User: The target is a GatB/YqeY domain-containing protein from Aestuariimicrobium, possibly just one domain of it.

Target sequence: MTIRDQIQSALTEAMKAQDTVAVGALRSALSAIGNAEALPVSIVPSAGAIESAVAFGSGESDRLLLDDDQQREVVEKEVAEREAAITHYDELGRSDASEKLRAEVATLRDLLAGRPHEA

Starting minibinder, 69 residues: SKAAIVRWYIRGFVEDVSDNVAWRVLDFRSRARRTGASAASVRRFLRSLPQDVRQHIRTAIRTLRDFLS

Folding the sequences together gives this model.
């Protein structure tokens, strides 16, 4: 089970609860993973080799997409960007904006910690 | 009701995208003031912004469809 799967599950629950901050953070994390998959490690050898890569098969399925470690790296970058924005908003005296971002960081860090409470 | 959740979701999405764009612009302006901005860096930033927004829209639509299915 990947962190993307955990985010999708948590997002469903946050939508049921109408948890505005959680939905925003989780949706943004999914978006970032999708964006990175549009620009992955650029390991496609060539246009012709794409069909050959499909022919050797199993690597094309989930391994050509981001794996769990790569997905976690994307989410960690999302956390870091938010922490930088918190600093900017604090310098501007925008504590309402920085407080929202802090809550989003907490949500994302809980997922990165690998919470075992999904039962 | 699902209709109420959909309206709430769409309103929240619009606010979230607006907030995301705002702090990305702030961050770019801050860096540009410190190190200067070349035409290439401005073009890269301006291209990246709609790409990020498009991905947020795709994600929002997909997750809403999944929730309603």
């Amino acid at each position: 089970m990947t962190i993307r799967d955990q985010i999708q599950s948590a997002l469903t629950e946050a939508m049921k609860a109408q948890d505005t901050v959680a939905v925003g953070a989780l949706r943004s994390a999914l978006s970032a993973i999708g964006n990175a998959e549009a620009l992955p490690v650029s390991i496609v050898p060539s246009a012709g080799a794409i069909e050959s890569a499909v022919a050797f098969g199993s690597g094309e399925s989930d391994r050509l997409l981001l794996d769990d470690d790569q997905q976690r790296e994307v989410v960690e970058k999302e956390v870091a960007e938010r922490e930088a924005a918190i600093t900017h908003y604090d310098e501007l005296g925008r504590s309402d904006a920085s407080e929202k971002l802090r809550a989003e960081v907490a949500t994302l860090r809980d997922l990165l910690a690998g919470r075992p409470h999904e039962a | 009701s699902k209709a109420a959740i959909v309206r709430w979701y769409i309103r929240g999405f619009v606010e979230d995208v607006s907030d995301n764009v705002a702090w990305r612009v702030l961050d770019f302006r801050s860096r540009a003031r410190r190190t200067g901005a070349s035409a290439a860096s401005v073009r890269r930033f301006l291209r990246s912004l709609p790409q990020d927004v498009r991905q947020h829209i795709r994600t929002a639509i997909r997750t809403l469809r999944d929730f309603l299915s």

Where does the binder sit?

Expert: On a mostly helical site. Its first helix runs from the target's Met15 and Val23, past Arg27 and Lys100, to Glu81, His88 and Tyr89. Its second lies along the target from Asn35 to Leu11. All structures and binding outcomes here are computed, with none measured. Each candidate is compared with the template, meaning the best design so far.

User: Binder Asp52, in the second helix, hydrogen-bonds to target Asn35. Could you check whether D52A gives the target a stronger predicted partner than the template?

Expert: No, a weaker one is predicted, so Asp52 stays. Alanine only grazes target Ser31, although binder Gln55 gains a backbone hydrogen bond with that residue. The likely cost is the bond to Asn35, which a methyl group cannot make.

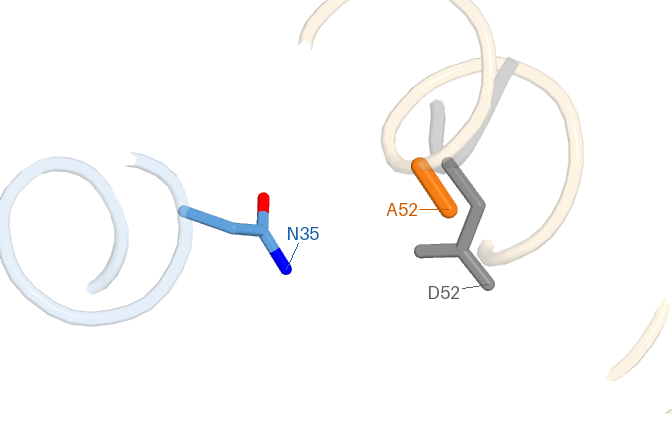
D52A beside target Asn35, with the old side chain gray, the new one orange and the target's residues blue. The close-ups each come from a single predicted structure, whose polar contacts are dashed; the text counts only contacts that most of the models share.

User: Binder Phe13, in the first helix, rests against target Arg27. What's the verdict on F13M?

Expert: Very unfavourable, with much weaker predicted binding. The candidate has no reliable placement on the target, so its contacts are unknown. A flat ring may support the arginine in a way flexible methionine cannot.

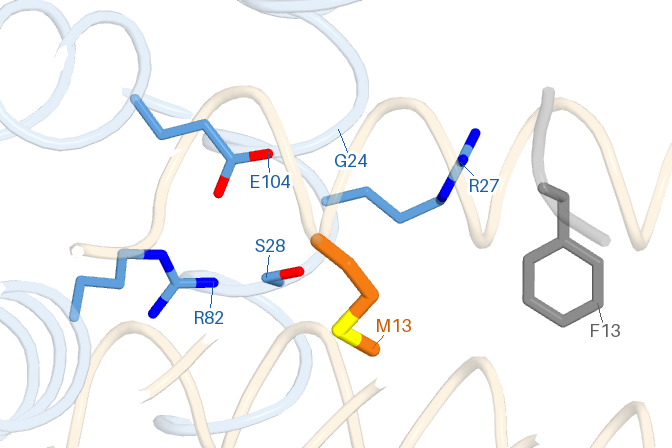
F13M overlaid on the template's position, with target Gly24, Arg27 and Ser28.

User: Binder Asp16 forms salt bridges with target Arg27 and Lys100, close to the like-charged Glu104. Would you expect D16P to loosen the binder's hold?

Expert: Yes, the modelled hold loosens greatly, and no convincing complex emerges. Proline removes the charge and tends to disrupt helices, so either effect could be responsible.

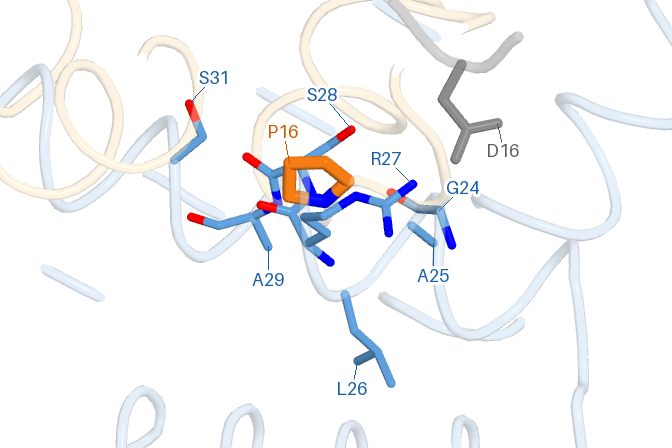
D16P superimposed on the template, near target Gly24, Arg27 and Ser28.

User: One turn along, binder Asp19 also pairs with target Lys100. Tell me what D19Y does to predicted affinity.

Expert: It lowers predicted affinity sharply, leaving the binding arrangement uncertain. Tyrosine cannot replace the salt bridge, and its bulk may fit poorly where a short acid sits.

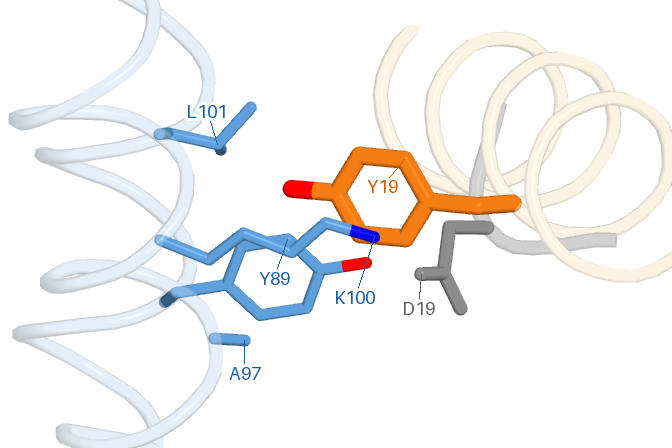
D19Y overlaid on the template, with target Tyr89, Lys100 and Leu101.

User: Binder Tyr9 touches target Met15, Val23 and Arg27, while binder Asp16 bridges to Arg27 and Lys100. Would swapping the template for a candidate with Y9W and D16N improve our hit?

Expert: No, a large setback is predicted, with no dependable picture of the interface. Tryptophan may be too bulky, and asparagine gives up the negative charge, but the two changes arrive together and neither can be singled out.

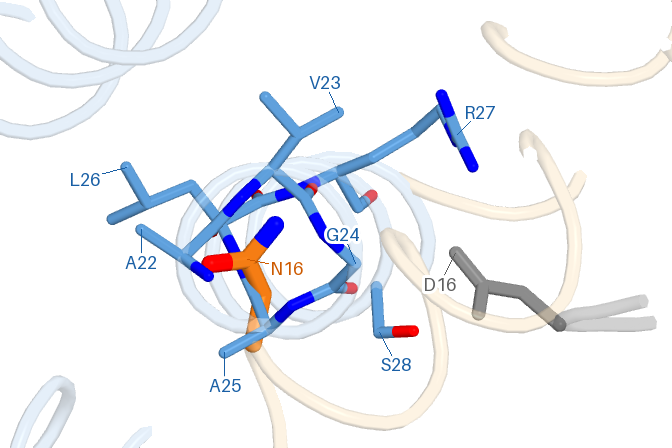
D16N, with the candidate superimposed on the template, near target Val23, Gly24 and Arg27.

User: Binder Ile5, early in the first helix, just brushes target Gln18. Does I5L render the binder less effective in the predictions?

Expert: No, it is predicted to bind more effectively, and this candidate becomes the template. Leucine also only brushes Gln18, and binder Trp8 loses contact with target Met15, so the contacts don't explain the gain. Leucine's greater preference for helices might contribute.

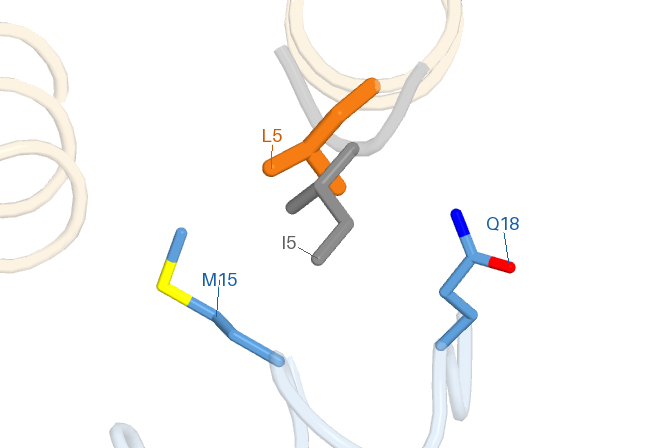
I5L with target Met15 and Gln18.

User: Binder Trp8 now lies against target Gln18, Thr20 and Val23, and hydrogen-bonds to Thr20. Could you check whether W8Y makes a stronger predicted partner?

Expert: No, a weaker one is expected. Tyrosine keeps the Thr20 bond and the Gln18 contact, and adds a hydrogen bond to Gln18's backbone, but loses the packing against Thr20 and Val23. The broader tryptophan ring probably covers this patch better.

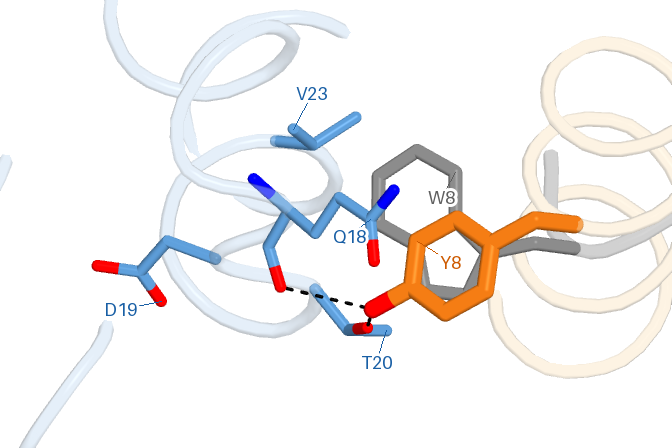
W8Y among target Gln18, Asp19, Thr20 and Val23.

User: Binder Leu26, late in the first helix, leans on target His88. What's the verdict on L26S?

Expert: Strongly unfavourable, with far weaker computed binding. Serine finds no lasting contact with the target. Distant contacts shift too, with binder Trp8 gaining some packing but losing its hydrogen bond to target Thr20. A small polar side chain seems unable to replace leucine's nonpolar bulk against the histidine ring.

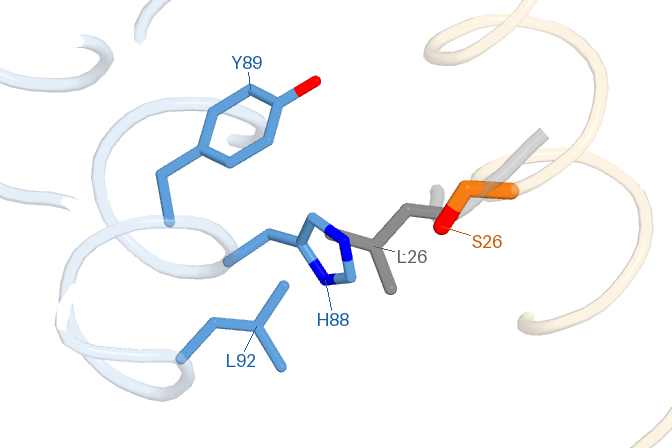
L26S facing target His88, Tyr89 and Leu92.

User: Binder Gln55, in the second helix, sits against target Ser31, Gly34 and Asn35. Would you expect Q55E to loosen the hold?

Expert: Yes, the predicted hold loosens. Yet glutamate keeps that packing and adds a salt bridge to target Arg63 and a backbone hydrogen bond with Ser31, while binder Gln51 bonds to Asn35. These contacts don't account for the loss, though partly shielding a charge from water may be costly.

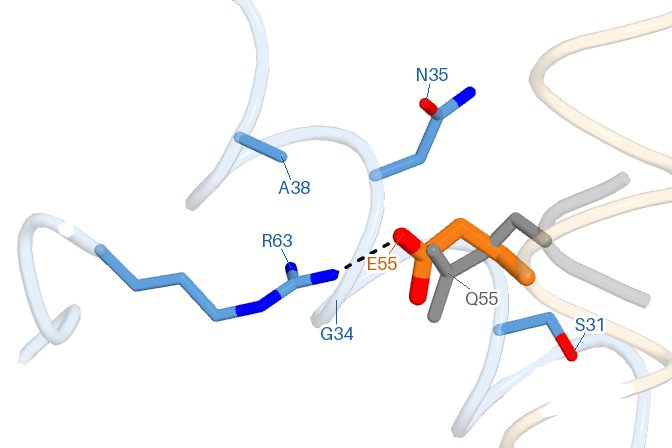
Q55E with target Ser31, Gly34, Asn35 and Arg63.

User: In the current template, binder Tyr9 contacts target Met15 and Arg27. Tell me what Y9M does to computed affinity.

Expert: Computed affinity falls steeply, and the candidate cannot be placed with confidence. Tyrosine's particular size and shape may matter here, which would also fit the earlier candidate carrying tryptophan, though that had a second change.

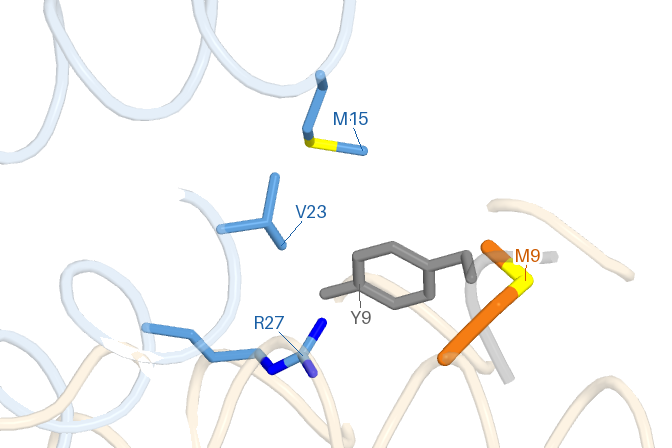
Y9M overlaid on the template, with target Met15, Val23 and Arg27.

User: Binder Asp19 still has its salt bridge to target Lys100. Would swapping the template for the D19E candidate improve our hit?

Expert: No, it is a major predicted setback. Glutamate keeps the bridge, binder Tyr9 gains contact with target Val23, and binder Asp27 hydrogen-bonds to target His88, so the contacts offer no clear cause. Taken with D19Y, it suggests that aspartate's short reach matters and charge alone is insufficient.

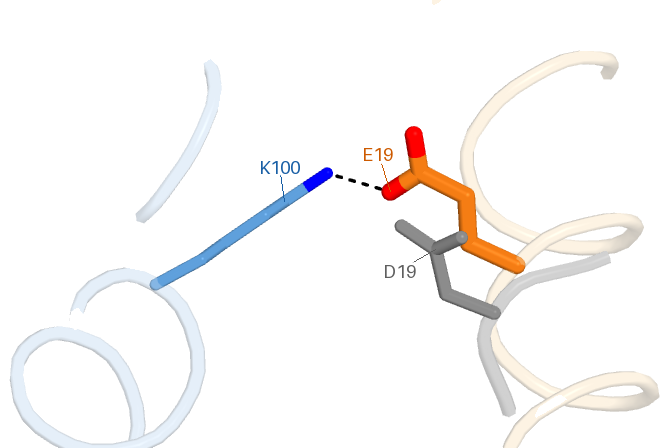
D19E beside target Lys100.

User: Back at binder Leu26, which rests on target His88, does L26G render the modelled binder less effective?

Expert: Yes, far less effective in the prediction, with no well-defined complex. Like serine, glycine removes the nonpolar bulk, which is the likely shared problem. It may also make the helix less stable.

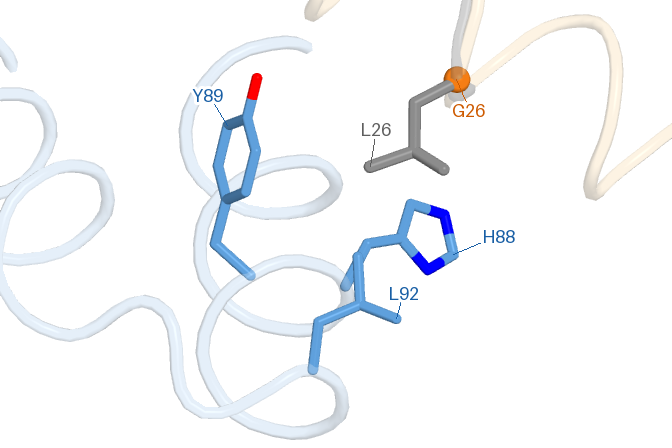
L26G superimposed on the template, facing target His88, Tyr89 and Leu92.

User: Binder Phe67, near the end of the second helix, nestles against target Thr12, Met15 and Lys16. Could you check whether F67L gives a stronger predicted partner?

Expert: No, a weaker one is predicted. Leucine only skims Met15, and among several shifts elsewhere, binder Trp8 loses its bond to target Thr20 and binder Thr59 leaves target Ser31. The larger ring probably spans a surface that leucine cannot.

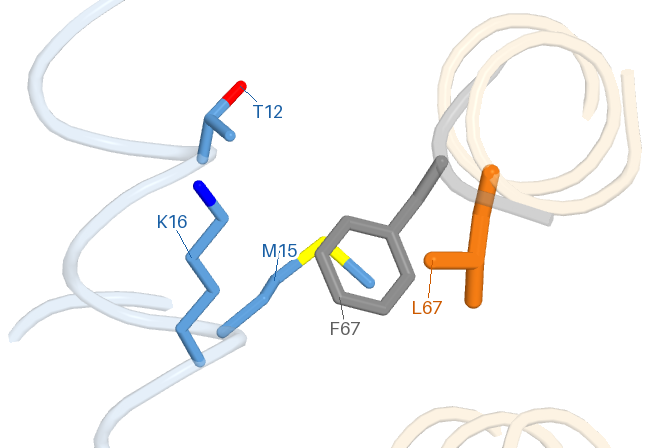
F67L with target Thr12, Met15 and Lys16.

User: Binder Trp23, in the first helix, touches target Glu81, Arg82, Ala85, Tyr89 and Leu101. What's the verdict on W23M?

Expert: Favourable: predicted binding improves, and W23M joins I5L in the template. Methionine keeps only the contacts with Glu81, Arg82 and Ala85, and binder Asp27 now sits near the like-charged Glu81. The contacts alone don't explain the gain, but a flexible nonpolar chain may settle here more easily than a rigid double ring.

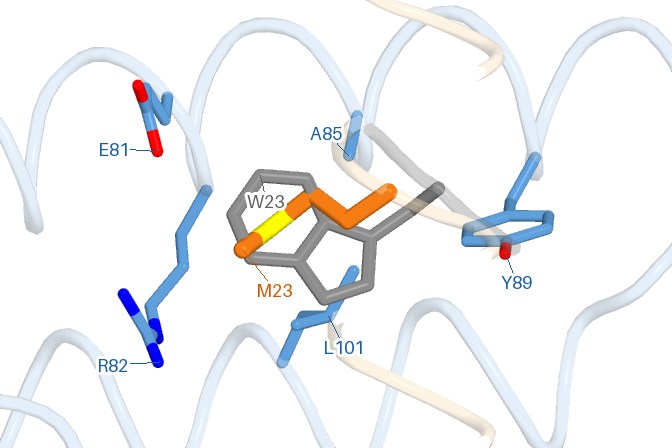
W23M among target Glu81, Arg82, Ala85, Tyr89 and Leu101.

User: With binder Met23 against target Glu81, Arg82 and Ala85, would you expect M23Q to loosen the hold?

Expert: Yes, the modelled hold loosens drastically, and no trustworthy arrangement is found. Glutamine is close to methionine in size but polar, which suggests that this spot needs the nonpolar surface that methionine and tryptophan both offer.

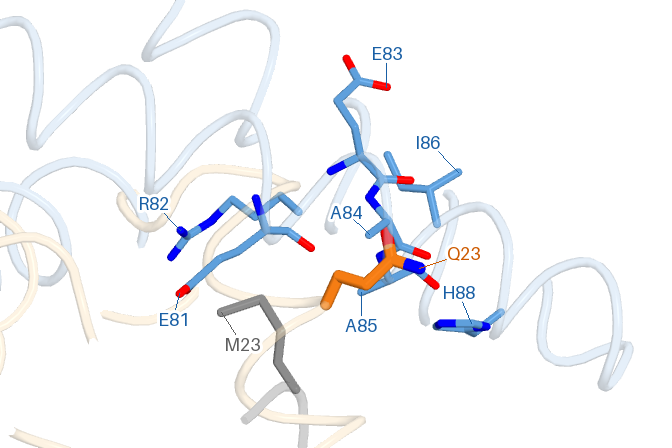
M23Q overlaid on the template, near target Glu81, Arg82 and Ala85.

User: Binder Ala22 lightly touches target Tyr89, and binder Asp27 lies near target Glu81. Tell me what A22E and D27L together do to predicted affinity.

Expert: They raise predicted affinity, and both enter the template. Glu22 lies against Tyr89 and forms a salt bridge with target Arg94. Leu27 meets target Glu81, Ala84 and Ala85, while binder Met23 reaches target Leu101. The new charge pair, the added packing and relief of repulsion could all help, but neither change can take the credit alone.

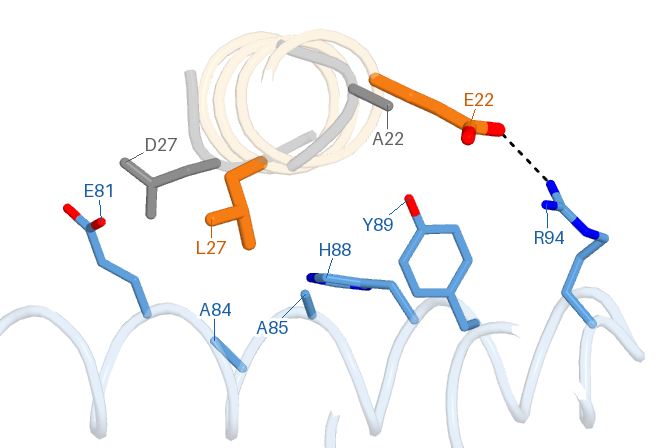
A22E and D27L with target Glu81, Ala84, Ala85, Tyr89 and Arg94.

User: Which design comes out best overall?

Expert: The one carrying I5L, A22E, W23M and D27L. It is predicted to bind far better than the starting design, with a confidently modelled interface.

Its sequence: SKAALVRWYIRGFVEDVSDNVEMRVLLFRSRARRTGASAASVRRFLRSLPQDVRQHIRTAIRTLRDFLS

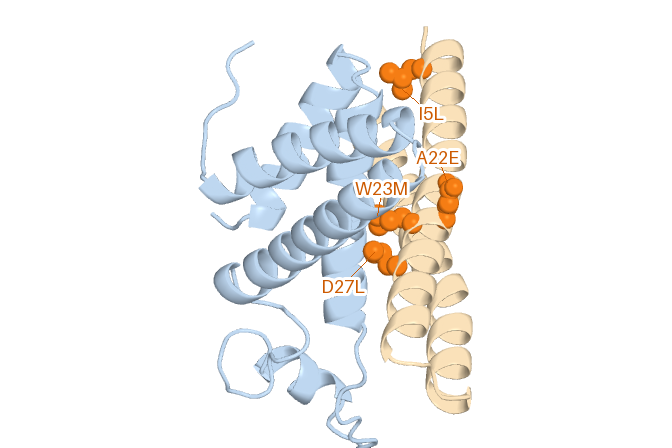
The whole final complex, with the target pale blue, the binder pale orange and side chains that differ from the start as orange spheres.

User: So what does this target want from a binder?

Expert: Early in the binder's first helix, the predictions favour leucine at position 5, followed by aromatic rings: Trp8 against target Thr20 and Val23, Tyr9 against Met15 and Arg27, and Phe13 against Arg27. Next they favour short acids, with binder Asp16 and Asp19 serving the positive patch of target Arg27 and Lys100.

Further along, they favour medium-sized nonpolar side chains, the binder's Met23 and Leu26, against the target helix bearing Ala85 and His88. Binder Glu22 and Leu27 are supported as a pair. On the second helix, they prefer Asp52 and neutral Gln55 by target Asn35, and Phe67's ring over target Met15.

The predictions argue against trimming the rings at binder positions 8, 9, 13 and 67, placing proline at 16, lengthening the acid at 19, making 23 polar or shrinking 26. They also caution against judging by contacts alone, since an added salt bridge can accompany weaker predicted binding, and a smaller side chain that touches less can do better.